The target is a ricin B lectin domain-containing protein from Mycena, possibly just one domain of it. Its sequence: MVNITTLAAAAGFMLVDFQGNVLDSSFARSVENNPVISNPINAQPTANQMWSLVPSLTSVGTFNIQSQLGSTFLSYSGAPDGPTEFAQTTIHASLPANFVVQQVSDTSFIFFEAVSNTTLTSWPIQLSASLISPPVTYEVFHGAPQQFWSVSLA

The site consists mostly of loops, with a few strand residues, and mixes hydrophobic patches with polar and charged side chains. The binder is an 81-residue minibinder, starting as: LAEEIYEYISNLMYKSLAEVEEKDQPEIEKIFHKYLYKIRDLDIDDPEELEEALEIIEELEKEVKEALKEIKKREKKRRKQ

Folding the sequences together gives this model.
Amino acid sequence: MVNITTLAAAAGFMLVDFQGNVLDSSFARSVENNPVISNPINAQPTANQMWSLVPSLTSVGTFNIQSQLGSTFLSYSGAPDGPTEFAQTTIHASLPANFVVQQVSDTSFIFFEAVSNTTLTSWPIQLSASLISPPVTYEVFHGAPQQFWSVSLA
Amino acid sequence: LAEEIYEYISNLMYKSLAEVEEKDQPEIEKIFHKYLYKIRDLDIDDPEELEEALEIIEELEKEVKEALKEIKKREKKRRKQ
């Protein structure tokens, strides 16, 4: 089964939310401050849906979540001072967010942003292919399904 | 009904993104996410909440139009340099 040590050793993975969507750098842009969304898995693997867990150099015991797209990191506007609640996740080249990774089962994880103690949270949208994929946000943990993530290594 | 509103917003987003360069697209997309947050919990079958959603969409359209105007000025200036 997958654990934090396995994630830190993995070459890349997808983060899957409660509805089967994945953490996705919107439109595969590698530009600074690009929004990160909850989006269906692409028919073929793409770098904007693939991430790696990297030990943080600035906060011992935490991790950065690196995108395979353009050497960027999952973060937020105003890093490193902590996101406000409901802030959108974005990618940044040089100011990654620090995450405390909590494994709650063999297949389920919570990602706490280390300064604010908010969690990666996806939004439930009933979508057709033509609808807007919602942002992933930083929200206070209250145990909602939207705050639990699974990992796909393949 | 709800699907029609979200489809309208989605089509507006894609049309708006197509009007600007890639590096300016995040600014536009984030406006849509902000307004999507405002309408996500509204019950469109309730007439009062439908009216509220339509008002929010009007605000979205206005803010996007102003942002597109400003971005296009910046892009035009960059091309002259």

Binder helix 1 lies against target Phe27, Leu131 and Ile132. Helix 2 runs from target Arg29 past Pro35 and Gln88 to Trp123. Every structure here, and every gain, loss or neutral effect, is computed rather than measured. Each design makes one swap in the incumbent, the best binder so far, and is compared with it.

Design 1 is L17D, in helix 1, where the leucine rests on target Phe27. Upon this swap, the complex is predicted to form less readily. Asp17 only grazes target Phe27 and Arg29. A short, charged side chain is probably poor cover for an aromatic ring, and it gains no salt bridge in return.

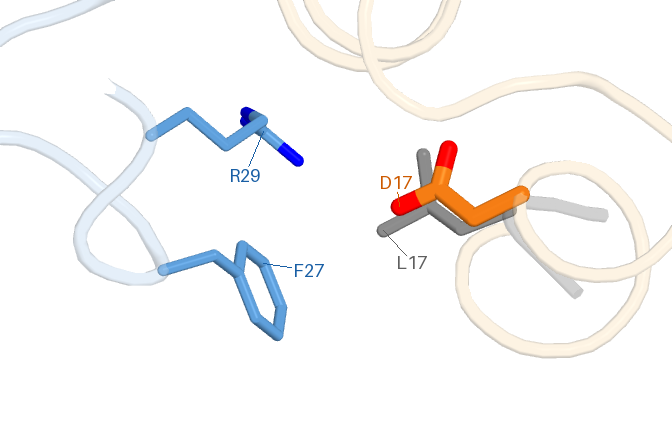
L17D beside target Phe27 and Arg29, with the old side chain gray, the new one orange and target residues blue. Only one of the repeated predictions is pictured each time, with dashes for its possible hydrogen bonds; the text goes by what most predictions agree on, which may be fewer bonds.

Design 2 is H33M, in helix 2. The histidine sits against target Pro35, Gln88 and Pro135 and hydrogen-bonds to Gln88. The swap leaves the modelled hold looser than the incumbent's. Met33 reaches target Ile132 but gives up Pro35 and the hydrogen bond, while binder Pro26 loses target Arg29. A flexible nonpolar chain seems unable to replace the polar ring.

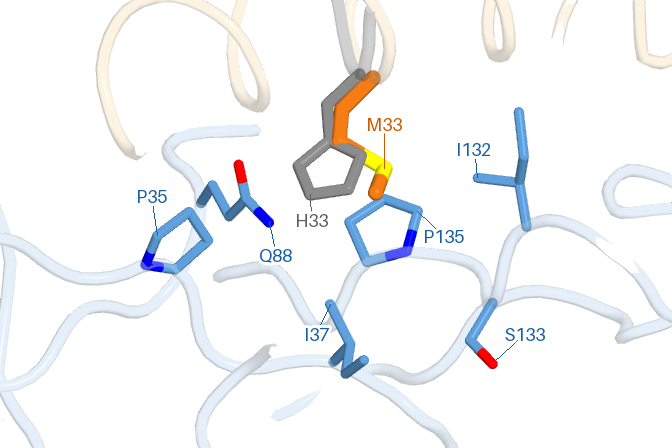
H33M among target Pro35, Gln88, Ile132 and Pro135.

Design 3 is P26T. This helix 2 proline nestles against target Arg29, Val31, Asn34 and Pro35. Computed verdict: loss. Thr26 retains only Asn34 and Pro35, suggesting that it fits this loop less fully than the compact ring and offers nothing to compensate.

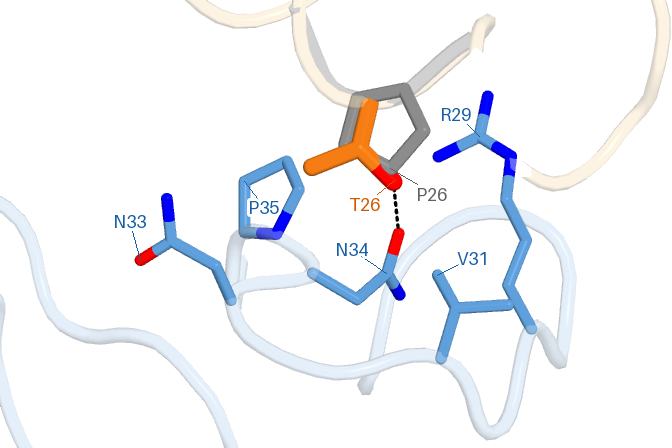
P26T against target Arg29, Val31, Asn34 and Pro35.

Design 4 is Q25D, at a helix 2 glutamine that lies along target Arg29 and hydrogen-bonds to it. With aspartate, the complex is expected to form far less readily. The binder cannot be placed reliably, so no contacts explain the result. Putting an acid near an arginine evidently does not guarantee a useful pairing.

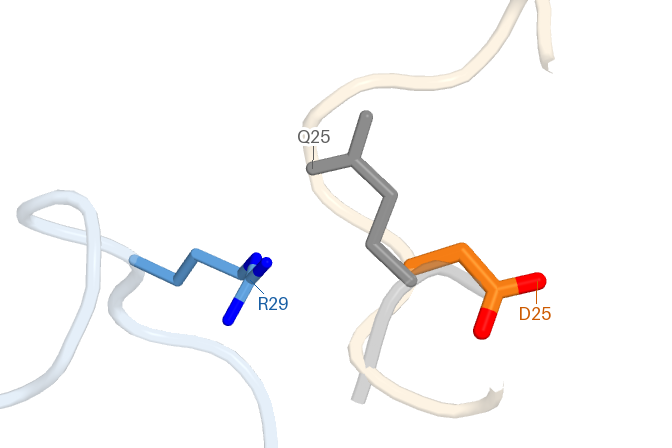
Q25D with target Arg29.

Design 5 is Y37L, farther along helix 2, where the tyrosine leans on target Trp123. The swap leaves the predicted hold tighter, and this design becomes the incumbent. Leu37 keeps Trp123 and adds target Pro135 and Thr137. Elsewhere, binder Lys30 gains contact with target Thr90 and a backbone hydrogen bond to Gln88, and binder Arg40 forms a salt bridge with target Glu139. The smaller side chain may let the helix settle more snugly.

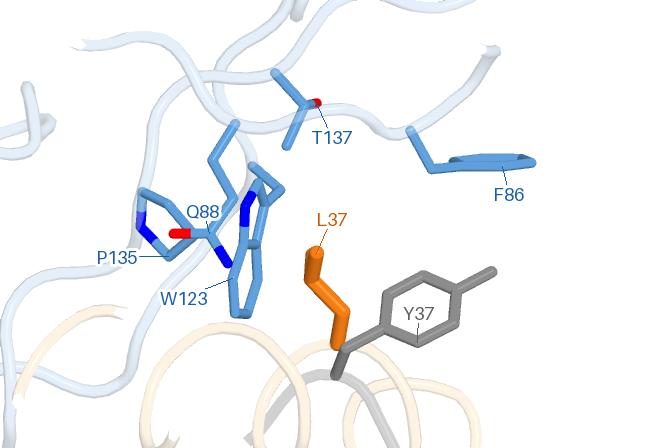
Y37L near target Trp123, Pro135 and Thr137.

Design 6 is S10G, in helix 1, where the incumbent's serine touches target Leu131. Predicted verdict: neutral, so serine stays. Gly10 merely brushes target Leu131 and Ile132, which suggests that the serine's contact contributes little.

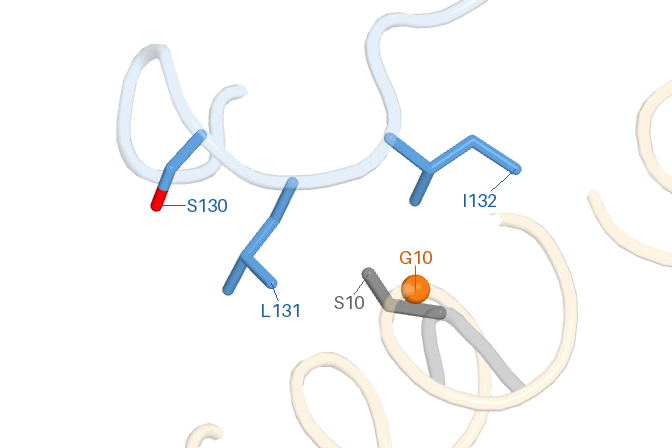
S10G beside target Ser130, Leu131 and Ile132.

Design 7 is L37V, shortening the leucine that meets target Trp123, Pro135 and Thr137. Upon this swap, the modelled complex forms less readily. Val37 keeps Trp123 and finds target Phe86, but misses Pro135 and Thr137. Valine probably lacks the reach to span this patch.

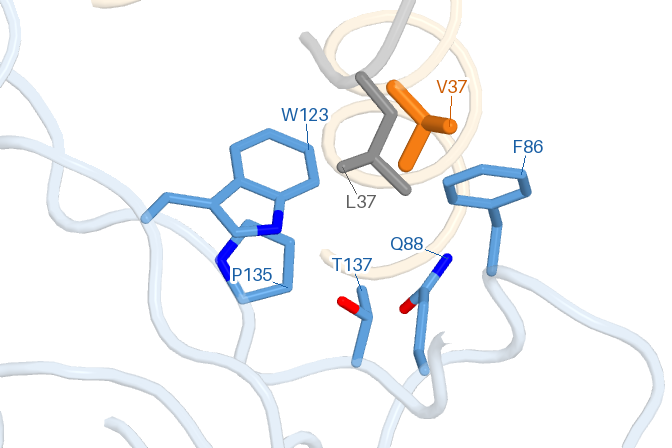
L37V among target Phe86, Trp123, Pro135 and Thr137.

Design 8 is K30L, in helix 2. The lysine contacts target Pro35 and Thr90, and its backbone hydrogen-bonds to Gln88. The swap tightens the computed hold, and the incumbent now carries both Y37L and K30L. Leu30 preserves those interactions and also presses against target Gln88. The likely reason is that a branched hydrocarbon fills this spot well without bringing a charge into the interface.

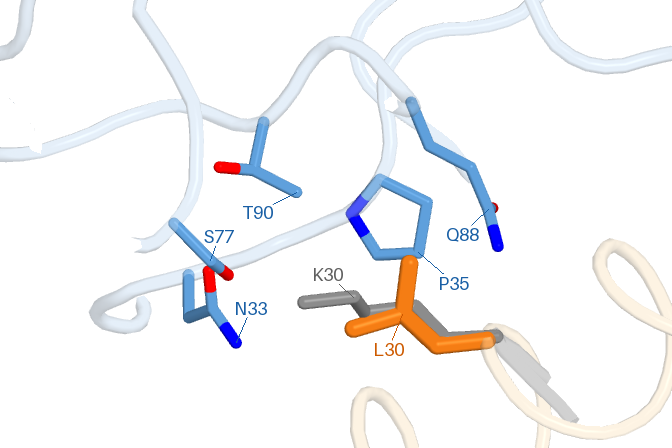
K30L near target Pro35, Gln88 and Thr90.

Design 9 repeats S10G on the new incumbent, whose serine touches target Ile132. Computed verdict: neutral, and the swap is not kept. Gly10 makes only faint contact with Ile132, so this side chain appears dispensable in both backgrounds.

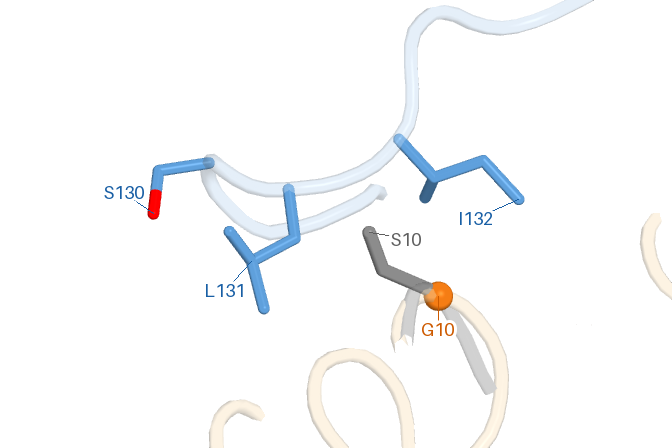
S10G alongside target Ser130, Leu131 and Ile132.

Design 10 is H33F, replacing the histidine that bonds to target Gln88 and rests on Pro35 and Pro135. With phenylalanine, the complex is predicted to form less readily. Phe33 keeps these neighbors and adds target Ile37, but cannot make the hydrogen bond. The backbone of binder Leu30 also loses its bond to Gln88. Extra nonpolar contact apparently does not repay those losses.

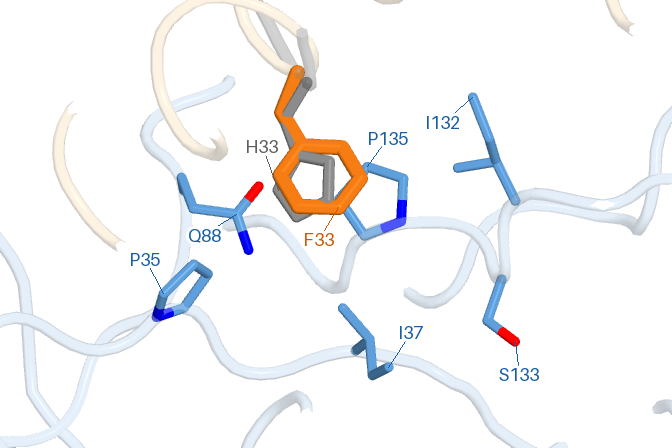
H33F among target Pro35, Ile37, Gln88 and Pro135.

Design 11 is Y14R, at a helix 1 tyrosine lying against target Phe27. The swap leaves the expected hold about as it was, and the incumbent stands. Arg14 leaves Phe27 and just skims target Leu131, implying that the aromatic contact is worth little.

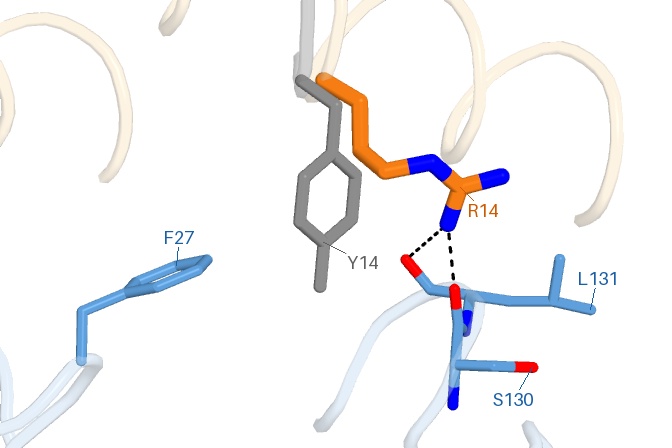
Y14R near target Phe27, Ser130 and Leu131.

Design 12 is Y14E, putting an acid in place of the same tyrosine on target Phe27. Predicted verdict: neutral, and tyrosine stays. Glu14 has no consistent contact with the target. With either charge tolerated, this position looks peripheral.

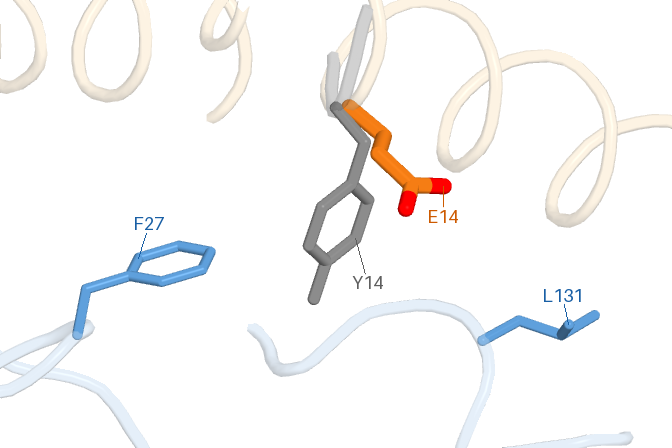
Y14E with target Phe27 and Leu131.

Design 13 is P26N. In the incumbent, the proline fits against target Arg29, Val31, Asn33, Asn34 and Pro35. Upon this swap, the modelled complex forms about as readily, so proline stays. Asn26 touches Val31 and hydrogen-bonds to the backbone of target Glu32 and Asn33. Binder Glu7 picks up target Leu131, while binder Leu30 loses target Thr90. The new bonds may offset the lost packing, a compensation that threonine lacks.

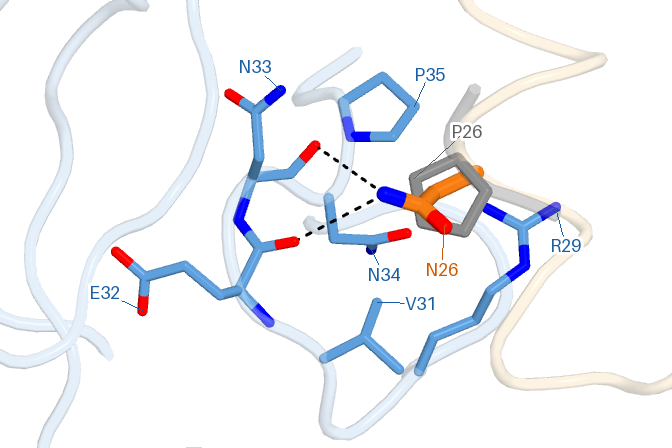
P26N against target Val31, Glu32, Asn33 and Pro35.

Design 14 is L30V, trimming the leucine that covers target Pro35, Gln88 and Thr90. The swap leaves the predicted hold essentially unchanged and is not carried forward. The valine side chain meets only Pro35, while the backbone bond to Gln88 survives. Leucine's advantage over lysine may therefore owe more to its nonpolar character than to its added contact.

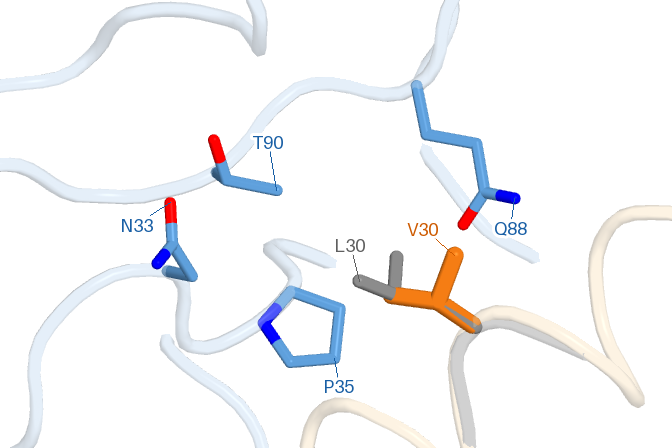
L30V near target Pro35, Gln88 and Thr90.

Design 15 is E29D, in helix 2. The glutamate hydrogen-bonds to target Ser26, lies across Phe27 and Pro35, and forms a salt bridge with target Arg29. Computed verdict: large loss. Asp29 keeps the salt bridge and Pro35 but loses Ser26 and Phe27. Binder Pro26 also parts from target Pro35, binder His33 from target Pro135, and the backbone of binder Leu30 from target Gln88. Since the charge is unchanged, glutamate's extra length probably matters for seating this stretch of helix.

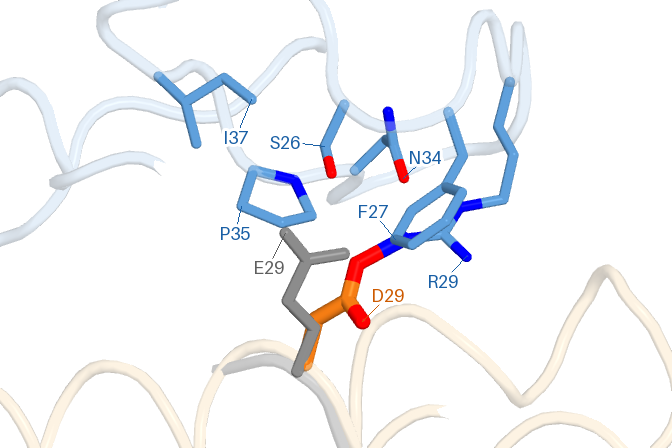
E29D among target Ser26, Phe27, Arg29 and Pro35.

Design 16 is H33W, enlarging the ring that sits by target Pro35 and Pro135 and bonds to Gln88. Upon this swap, the complex is expected to form less readily. Trp33 spreads onto target Ile37, Ile132 and Pro134, but neither it nor binder Leu30 hydrogen-bonds to Gln88. Binder Leu36 loses target Ile132, and binder Leu37 trades target Thr137 for Phe86. The bulky ring seems to gain contact at its neighbors' expense.

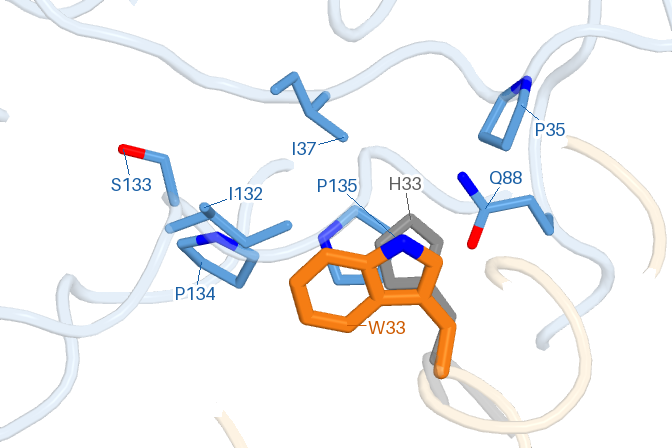
H33W among target Ile37, Gln88, Ile132, Pro134 and Pro135.

Design 17 is E3L, early in helix 1, where the glutamate hydrogen-bonds to target Ser128. The swap leaves the modelled hold much as it was, and glutamate stays. Leu3 only brushes target Leu127 and Ala129. The lost bond probably lies at an exposed edge, where water can replace it.

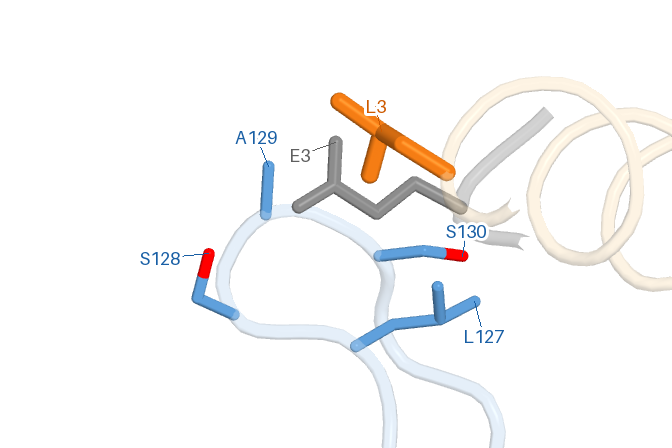
E3L beside target Leu127, Ser128 and Ala129.

Design 18 is H33V, putting a small branched side chain where histidine meets target Pro35, Gln88 and Pro135. Predicted verdict: large loss. Val33 still touches Gln88 and Pro135 but misses Pro35, and the hydrogen bonds to Gln88 from binder positions 33 and 30 both disappear. Valine likely compounds the missing polar interaction by underfilling the space.

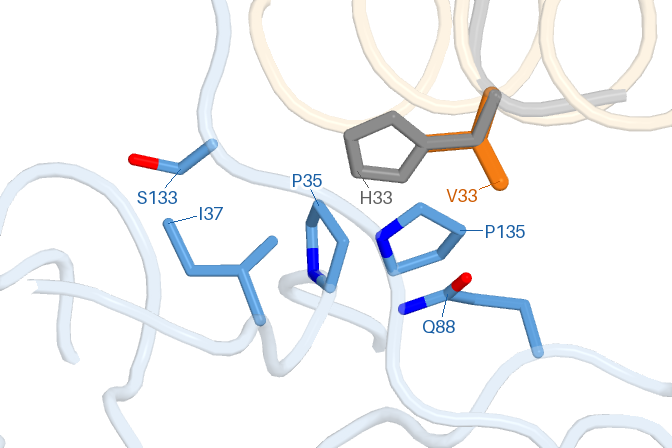
H33V near target Pro35, Gln88 and Pro135.

Design 19 is L37K, at the leucine lying on target Trp123, Pro135 and Thr137. With lysine, the computed complex forms less readily. Lys37 keeps Trp123 and hydrogen-bonds to the backbone of target Phe86, but leaves Pro135 and Thr137, and binder Leu30 loses its backbone bond to target Gln88. The new bond seems a poor trade for leucine's fit.

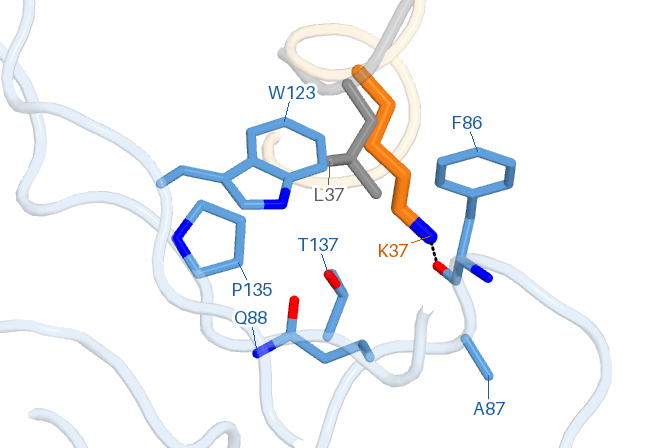
L37K among target Phe86, Trp123, Pro135 and Thr137.

The best overall is design 8, carrying Y37L and K30L. It is predicted to be far better than the start, and its interface is modelled with confidence. Its sequence: LAEEIYEYISNLMYKSLAEVEEKDQPEIELIFHKYLLKIRDLDIDDPEELEEALEIIEELEKEVKEALKEIKKREKKRRKQ

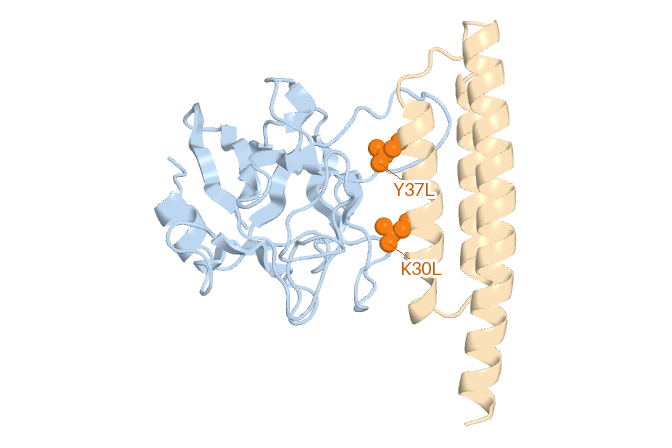
The whole final complex, with the target pale blue, the binder pale orange, and the swapped side chains Leu30 and Leu37 as orange spheres.

The predictions favor a binder whose interface is carried by helix 2, with a precisely fitted polar core. That means Gln25 against target Arg29, Glu29 reaching target Ser26, Phe27 and Arg29, and His33 hydrogen-bonding to target Gln88 beside Pro35 and Pro135. Around this core they favor aliphatic side chains: leucine or valine at binder position 30, over target Pro35, and leucine at 37, spanning target Trp123, Pro135 and Thr137. Binder position 26 accepts proline for shape or asparagine for hydrogen bonds to the target backbone. On helix 1, Leu17 is preferred to aspartate against target Phe27, while positions 3, 10 and 14 tolerate the swaps tried.

The predictions weigh most heavily against aspartate at binder position 25 or 29 and valine at 33. They also disfavor methionine, phenylalanine or tryptophan at 33, threonine at 26, and tyrosine, valine or lysine at 37. On this site, added hydrophobic contact appears to pay only when the hydrogen bonds to target Gln88 stay intact.